Researcher: This site is crowded with acidic side chains, with a few aromatic rings among them. How does a nanobody grip a surface like that? The target is a bacterial intein C-terminal splicing domain-containing protein.

Target sequence: MDYYQIPSLSSVYLEDSYVLAIHEHDDRLVFDLDVVLTENHPFYNQPKEGEQYCYKRALLRFSGVSYIEWVHRRFVKFTDAAGESDYGNIDVFSKEGDCCALAGDWGEVKVKCSTIELTFVDYD

Starting nanobody: QVQLQESGGGLVQPGGSLRLSCAASGSTSSIRRYGWYRQPPGKQREWVATITVYDITYYADSVKGRFAISRDNAKNTVYLQMNDLKPEDTAVYYCNAHERKRASWGQGTQVTVSS

A model of the two together, with the target as the first chain:
């Protein structure tokens, strides 16, 4: 199952989205993202000058988590010339049943969960 | 600022091979990933391949097993080795580089696969 078939992810592009942080809790796994929005997304704006995409801050939340397996981890920050940091992109997201596999420069994780949601962070 | 220059395009018969090059210059130390894209005649630009700073590679399904992306850090150059070329591979091929959100694009190089 491709991630864009999940309703909250149907108008985003995770492969070029940036992971700002990964938080593990007892029953949740949360990716803090600069997420790429496609033109059909309600929050879409024209990309800023010099940027390829429209980026918005969002939390990708896996809830009701019964299982987390890190195949490997590499939490080394990339820092750009403006001092902004991230751990890279979500290059792989696959889902079969309750089981998700995600991978990128930060590692590879398998998670079994009941709910997947994307929640946008408002900015003034 | 990163500047990109493609080369290696041309006319080739079906089943043939070509190697594209993309030379990067300027502030290359901040580059996170390089990509190849292509624009077939009358169609929108489409993604072909990506290579990350850790040399992890990704490919579009249409080219998987036939194309190989690689890079030479000493020369700041990215390559696209294209094997078993088909007429549907005919396109202008573009190199790009990402410095996080900022994208730089080359001018493109024409690849024509014809019998």
């Amino acid at each position: 199952m491709d991630y864009y078939q999940i309703p909250s992810l149907s108008s985003v592009y995770l492969e070029d989205s940036y992971v700002l942080a990964i938080h593990e809790h007892d029953d949740r796994l949360v990716f803090d993202l600069d997420v790429v929005l496609t033109e059909n997304h309600p929050f879409y704006n024209q990309p800023k000058e010099g940027e390829q995409y429209c980026y918005k801050r969002a939390l990708l939340r896996f809830s009701g988590v019964s299982y987390i397996e890190w195949v490997h981890r590499r939490f080394v920050k990339f820092t750009d010339a403006a001092g902004e940091s991230d751990y890279g992109n979500i290059d792989v997201f696959s889902k079969e049943g309750d089981c998700c596999a995600l991978a990128g420069d930060w590692g590879e994780v398998k998670v079994k969960c009941s709910t997947i949601e994307l929640t946008f962070v408002d900015y003034d | 600022q990163v500047q990109l220059q493609e080369s290696g395009g041309g006319l080739v018969q079906p089943g043939g091979s070509l190697r594209l090059s993309c030379a990067a210059s300027g502030s290359t130390s901040s580059i996170r990933r390089y990509g190849w894209y292509r624009q077939p005649p009358g169609k929108q630009r489409e993604w072909v391949a990506t290579i990350t700073v850790y040399d992890i590679t990704y490919y579009a399904d249409s080219v998987k097993g036939r194309f190989a992306i690689s890079r030479d850090n000493a020369k700041n150059t990215v390559y696209l080795q294209m094997n078993d070329l088909k007429p549907e591979d005919t396109a202008v091929y573009y190199c790009n580089a990402h410095e996080r959100k900022r994208a730089s694009w080359g001018q493109g190089t024409q690849v024509t696969v014809s019998s």

Modeller: All structures and binding effects here come from calculation, not measurement. Numbering runs sequentially along each chain, with no antibody scheme. Every swap is in the nanobody, and each variant is compared with the baseline, the best design so far.

Researcher: Take Ser30→Leu in CDR1 with Tyr54→Phe in CDR2. What happens?

Modeller: Ser30 has no stable target contact, while Tyr54 lies against the target's Arg74, Phe78 and Asp105. The pair comes out ahead in the prediction and becomes the baseline. Leu30 reaches target Ala81, and Phe54 adds Val76 to the old partners. Extra nonpolar contact probably helps, though neither swap can be credited alone.

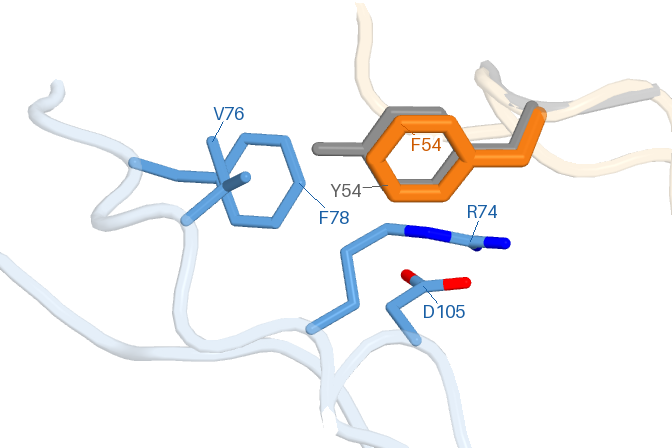
Tyr54→Phe beside target Arg74, Val76, Phe78 and Asp105, with the old side chain gray, the new orange and target residues blue. Only one of the repeated predictions is pictured each time, with dashes for its possible hydrogen bonds; the discussion ignores those that don't recur across predictions.

Researcher: And Phe54→Trp with Arg100→Val in CDR3?

Modeller: Phe54 occupies that same patch. Arg100 forms salt bridges with target Asp34, Glu84 and Asp86, and its backbone hydrogen-bonds to Tyr18. This is a large predicted loss, with no reliable binding pose. Valine cannot pair with carboxylates and tryptophan may be too bulky; either could be responsible.

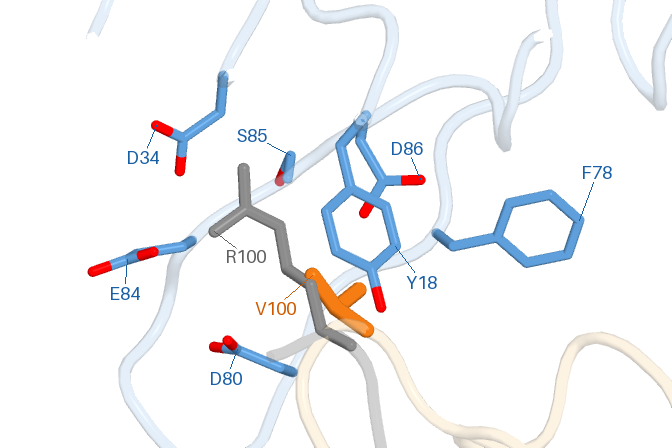
Arg100→Val near target Tyr18, Asp34, Glu84 and Asp86.

Researcher: What about Val53→Ala alone?

Modeller: Val53, in CDR2, rests on target Phe78. The variant comes out ahead in the prediction and is kept. Alanine touches the same ring, so the contacts don't explain the gain; perhaps a smaller side chain fits more easily.

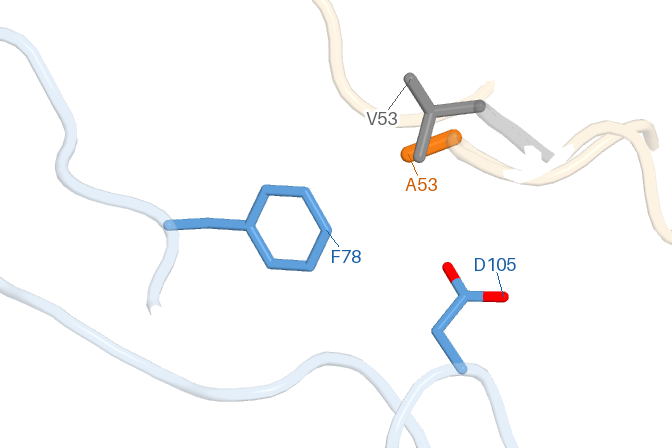
Val53→Ala near target Phe78 and Asp105.

Researcher: How do Arg32→Trp and His98→Thr fare?

Modeller: Arg32, in CDR1, leans on target Phe78 and pairs with Asp86. His98, in CDR3, hydrogen-bonds to target Gln52. The prediction puts this variant far behind, without a trustworthy pose. Added bulk or lost polar contacts could be the cause.

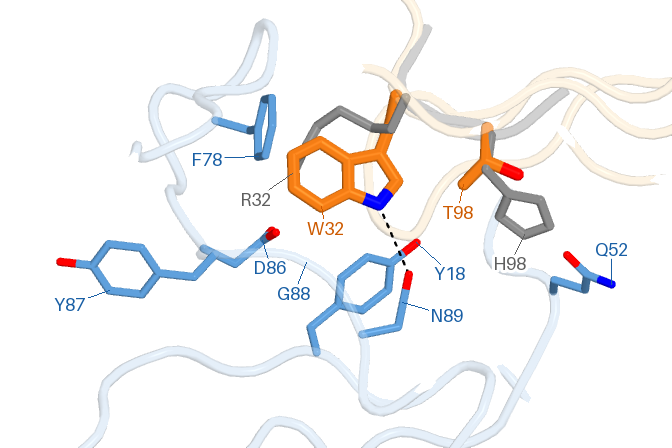
Arg32→Trp and His98→Thr near target Gln52, Phe78 and Asp86.

Researcher: Consider Ile56→Thr in CDR2 with Glu99→Leu in CDR3.

Modeller: Ile56 only grazes target Asp105, and Glu99 brushes Asp80 and Ala81. The result is a predicted gain and a new baseline. Neither new residue holds a steady contact, but others shift: the nanobody's Arg33 gains a salt bridge to target Asp105, and Arg100 and Lys101 gain hydrogen bonds to the target backbone, while Thr52 and His98 lose theirs. Removing a negative charge near an acidic surface may help.

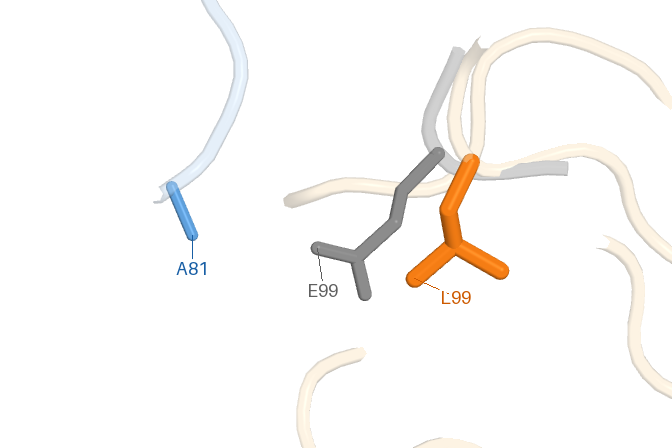
Glu99→Leu near target Ala81.

Researcher: What do Arg32→His and Arg102→Ser do?

Modeller: Arg32 still meets target Phe78 and Asp86, and Arg102, in CDR3, sits against target Gly50. Together the swaps come out behind in the prediction. His32 keeps Phe78 but lacks the salt bridge, and Ser102 scarcely reaches the target. The nanobody's Arg100 also loses its hydrogen bond to target Tyr18. Giving up two positive charges may be costly here.

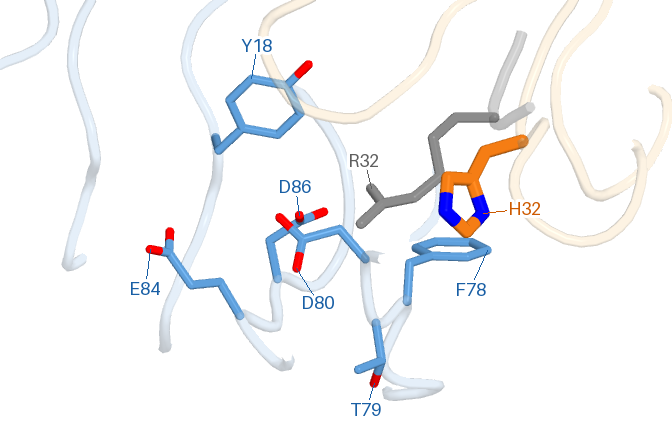
Arg32→His near target Tyr18, Phe78 and Asp86.

Researcher: Suppose Arg32→His comes with Ala103→Tyr instead?

Modeller: Arg32 starts with the same partners, and Ala103, in CDR3, touches target Gln52. This combination gives a predicted gain, and both swaps carry forward. His32 again keeps only Phe78. Tyr103 lies against target Gln52 and Tyr53 and hydrogen-bonds to Asp16, while the nanobody's framework Trp105 gains a hydrogen bond to Gln52. The broader contact plausibly outweighs the missing salt bridge.

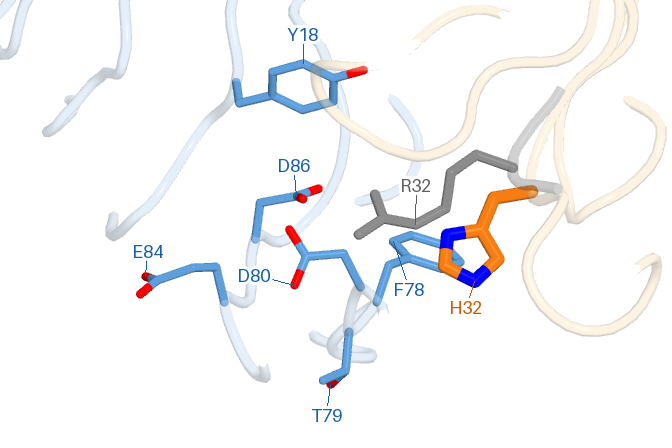
Arg32→His with target Phe78, Asp80, Glu84 and Asp86.

Researcher: What about Arg33→His in CDR1?

Modeller: Arg33 hydrogen-bonds to target Asn89 and bridges to both Asp91 and Asp105. On its own, the swap brings a large predicted loss. His33 only skims target Tyr18 and Asn89. Shorter and mostly neutral, histidine probably cannot serve the two carboxylates.

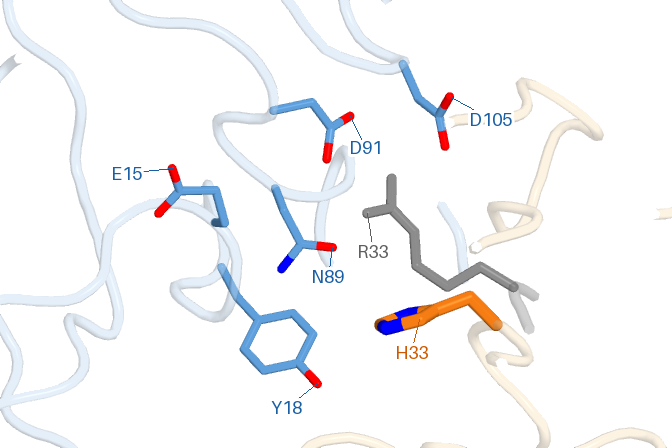
Arg33→His near target Asn89, Asp91 and Asp105.

Researcher: And Arg33→Asp?

Modeller: The same hydrogen bond and salt bridges are at stake. This variant falls far behind in the prediction. Asp33 hardly touches target Asn89 and brings negative charge toward an acidic cluster. Both replacements suggest that this position needs arginine's reach and charge.

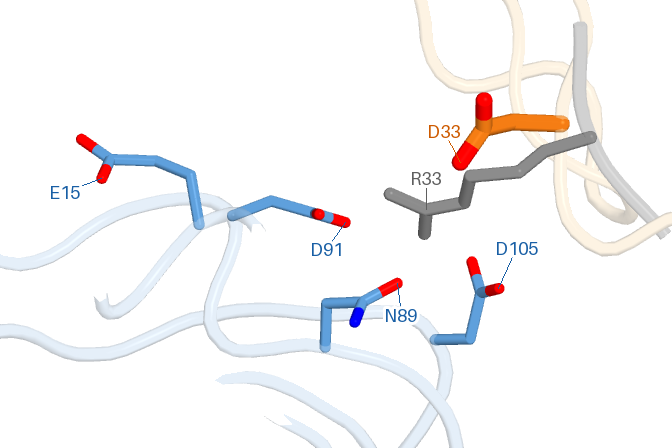
Arg33→Asp near target Glu15, Asn89, Asp91 and Asp105.

Researcher: What does Tyr103→Phe do?

Modeller: Tyr103 has its ring against target Gln52 and Tyr53, and a hydrogen bond to Asp16. The prediction is essentially unchanged, so the baseline keeps tyrosine. Phe103 retains the ring contacts without the hydrogen bond, suggesting that the hydroxyl adds little.

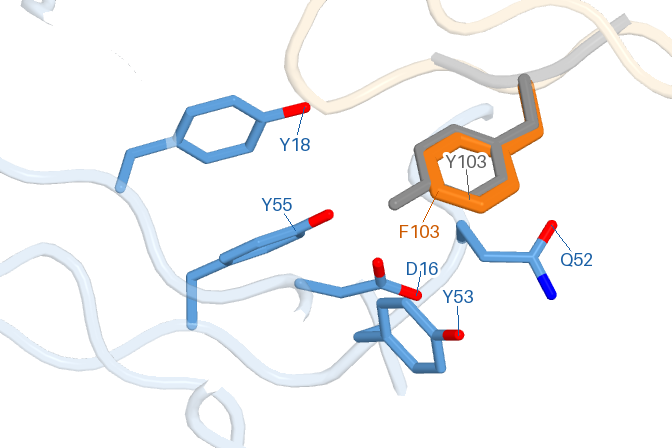
Tyr103→Phe near target Asp16, Gln52 and Tyr53.

Researcher: How about Tyr58→Arg in CDR2 with Tyr103→Ile?

Modeller: Tyr58 rests against target Asp91, and Tyr103 has the partners just described. A large predicted loss follows. Arg58 forms salt bridges with target Asp16 and Asp91, but the nanobody's Arg33 loses its bridge to Asp105. Ile103 keeps target Gln52 and gains a backbone hydrogen bond to Gly50, yet leaves Tyr53. The new charge pairs apparently cannot offset the disturbed contacts, though the blame can't be divided.

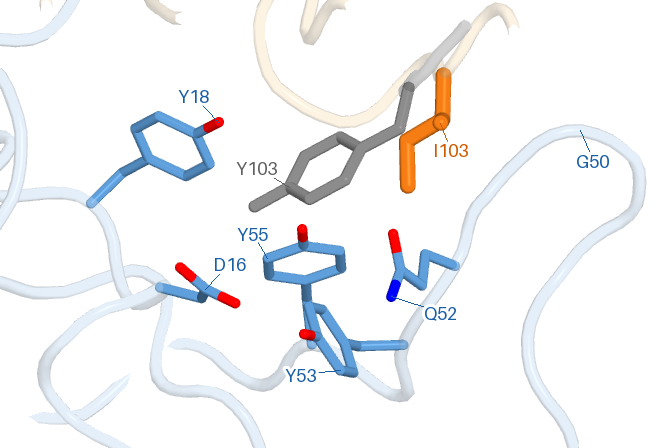
Tyr103→Ile near target Gly50, Gln52 and Tyr53.

Researcher: And His98→Lys with Tyr103→Ala?

Modeller: His98 now only brushes target Asp16 and Tyr18, while Tyr103 engages Asp16, Gln52 and Tyr53. The variant lands far behind in the prediction. Lys98 pairs with target Asp16 and hydrogen-bonds to Gln52, but Ala103 keeps only Gln52, and the nanobody's Trp105 loses its hold there. Removing the ring is a plausible cause, although lysine may contribute.

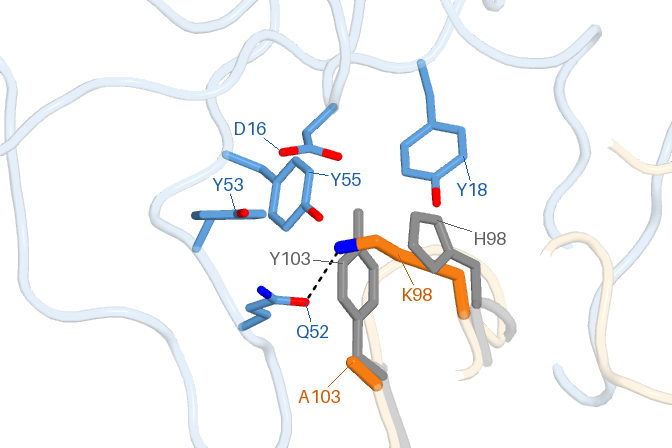
Tyr103→Ala and His98→Lys near target Asp16, Gln52 and Tyr53.

Researcher: What happens with Lys101→Leu and Tyr103→His?

Modeller: Lys101, in CDR3, pairs with target Asp34, lies along Glu51 and Tyr55, and shares a backbone hydrogen bond with Gln52. Tyr103 sits as before. The predicted loss is large, and no dependable pose emerges. Leucine cannot supply the salt bridge, and histidine offers a smaller, more polar ring; either might matter.

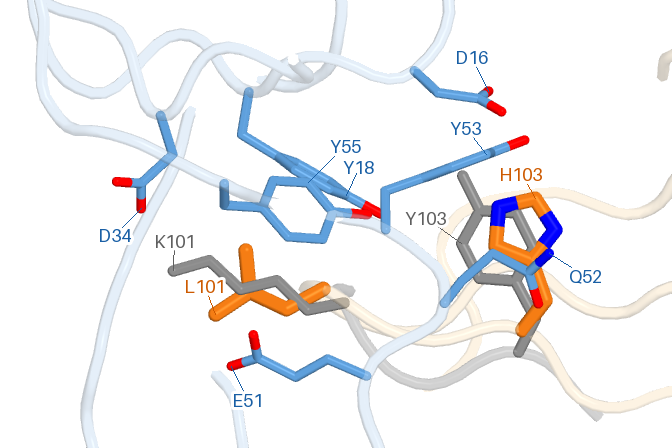
Lys101→Leu and Tyr103→His near target Asp34, Glu51, Tyr53 and Tyr55.

Researcher: What about Leu30→Met?

Modeller: Leu30 by now makes only glancing contact with target Thr79 and Ala81. The two designs come out about level in the prediction, and leucine stays. Met30 settles against target Asp80, so this edge position seems to tolerate either side chain.

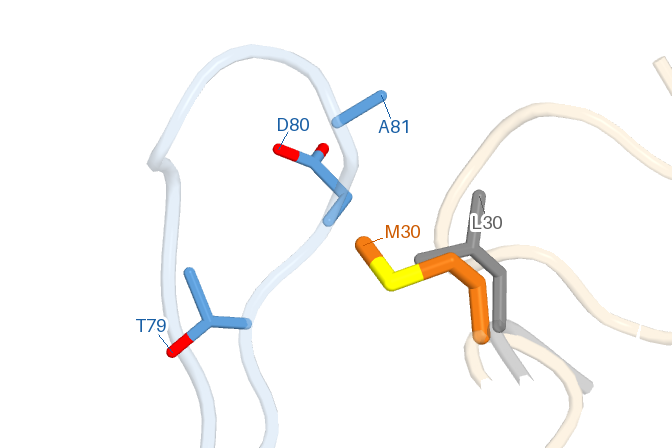
Leu30→Met near target Thr79, Asp80 and Ala81.

Researcher: Take Arg33→Tyr with Phe54→Gly.

Modeller: Arg33 holds target Asn89, Asp91 and Asp105, and Phe54 covers Arg74, Val76, Phe78 and Asp105. The pair comes out far behind in the prediction, with no convincing pose. Removing both the charge and the ring probably weakens two neighboring anchors at once.

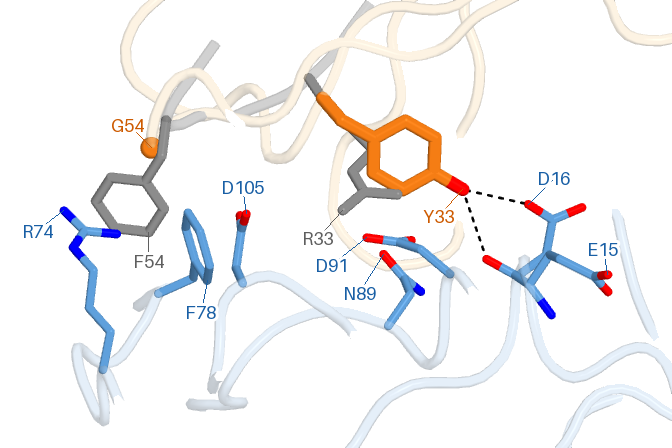
Arg33→Tyr and Phe54→Gly near target Arg74, Phe78, Asp91 and Asp105.

Researcher: And Arg33→His with Phe54→His?

Modeller: The old residues have those same contacts. This is a large predicted loss, and the pose is unresolved. Arg33→His is already costly alone, so the variant says little about histidine at position 54.

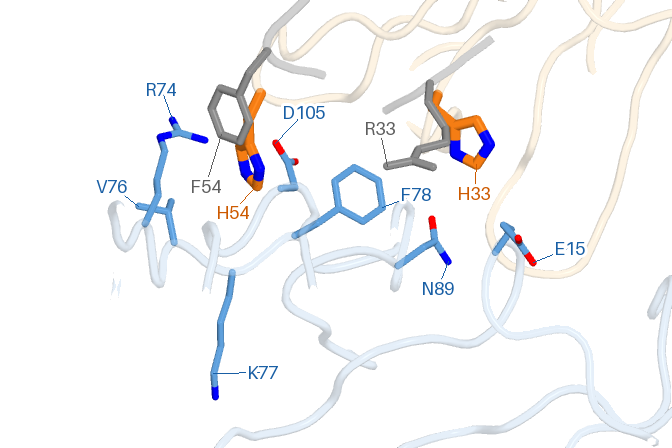
Phe54→His and Arg33→His near target Arg74, Val76, Phe78 and Asn89.

Researcher: Which design is best overall?

Modeller: The one carrying Ser30→Leu, Arg32→His, Val53→Ala, Tyr54→Phe, Ile56→Thr, Glu99→Leu and Ala103→Tyr. It comes out far ahead of the start in the prediction, with a confidently modelled interface.

Final nanobody: QVQLQESGGGLVQPGGSLRLSCAASGSTSLIHRYGWYRQPPGKQREWVATITAFDTTYYADSVKGRFAISRDNAKNTVYLQMNDLKPEDTAVYYCNAHLRKRYSWGQGTQVTVSS

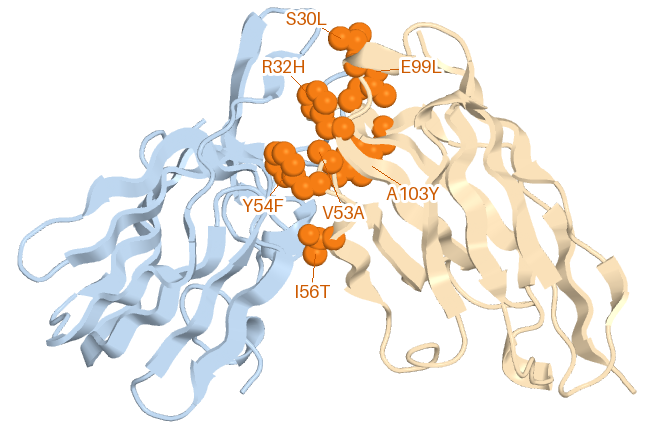
The final complex, with the target pale blue, the nanobody pale orange and side chains that differ from the start as orange spheres.

Researcher: So what does this target want from a binder?

Modeller: The predictions favor long, positive side chains facing its carboxylates. Arg33, reaching target Asp91 and Asp105, is the clearest case. Arg100, at target Asp34, Asp80 and Asp86, and Lys101, at Asp34, also look important, though each is only swapped alongside another residue.

They also favor close packing around target Phe78, from the nanobody's His32, a small Ala53 and Phe54. Position 103 suits tyrosine or phenylalanine against target Gln52 and Tyr53, with the nanobody's Trp105 alongside.

The predictions argue against short or acidic residues at position 33 and, less directly, against stripping the other charged anchors or the rings at 54 and 103. Extra positive charge is no guarantee either: the variants with Arg58 or Lys98, both lacking the ring at 103, gain salt bridges and still fall far behind in the prediction.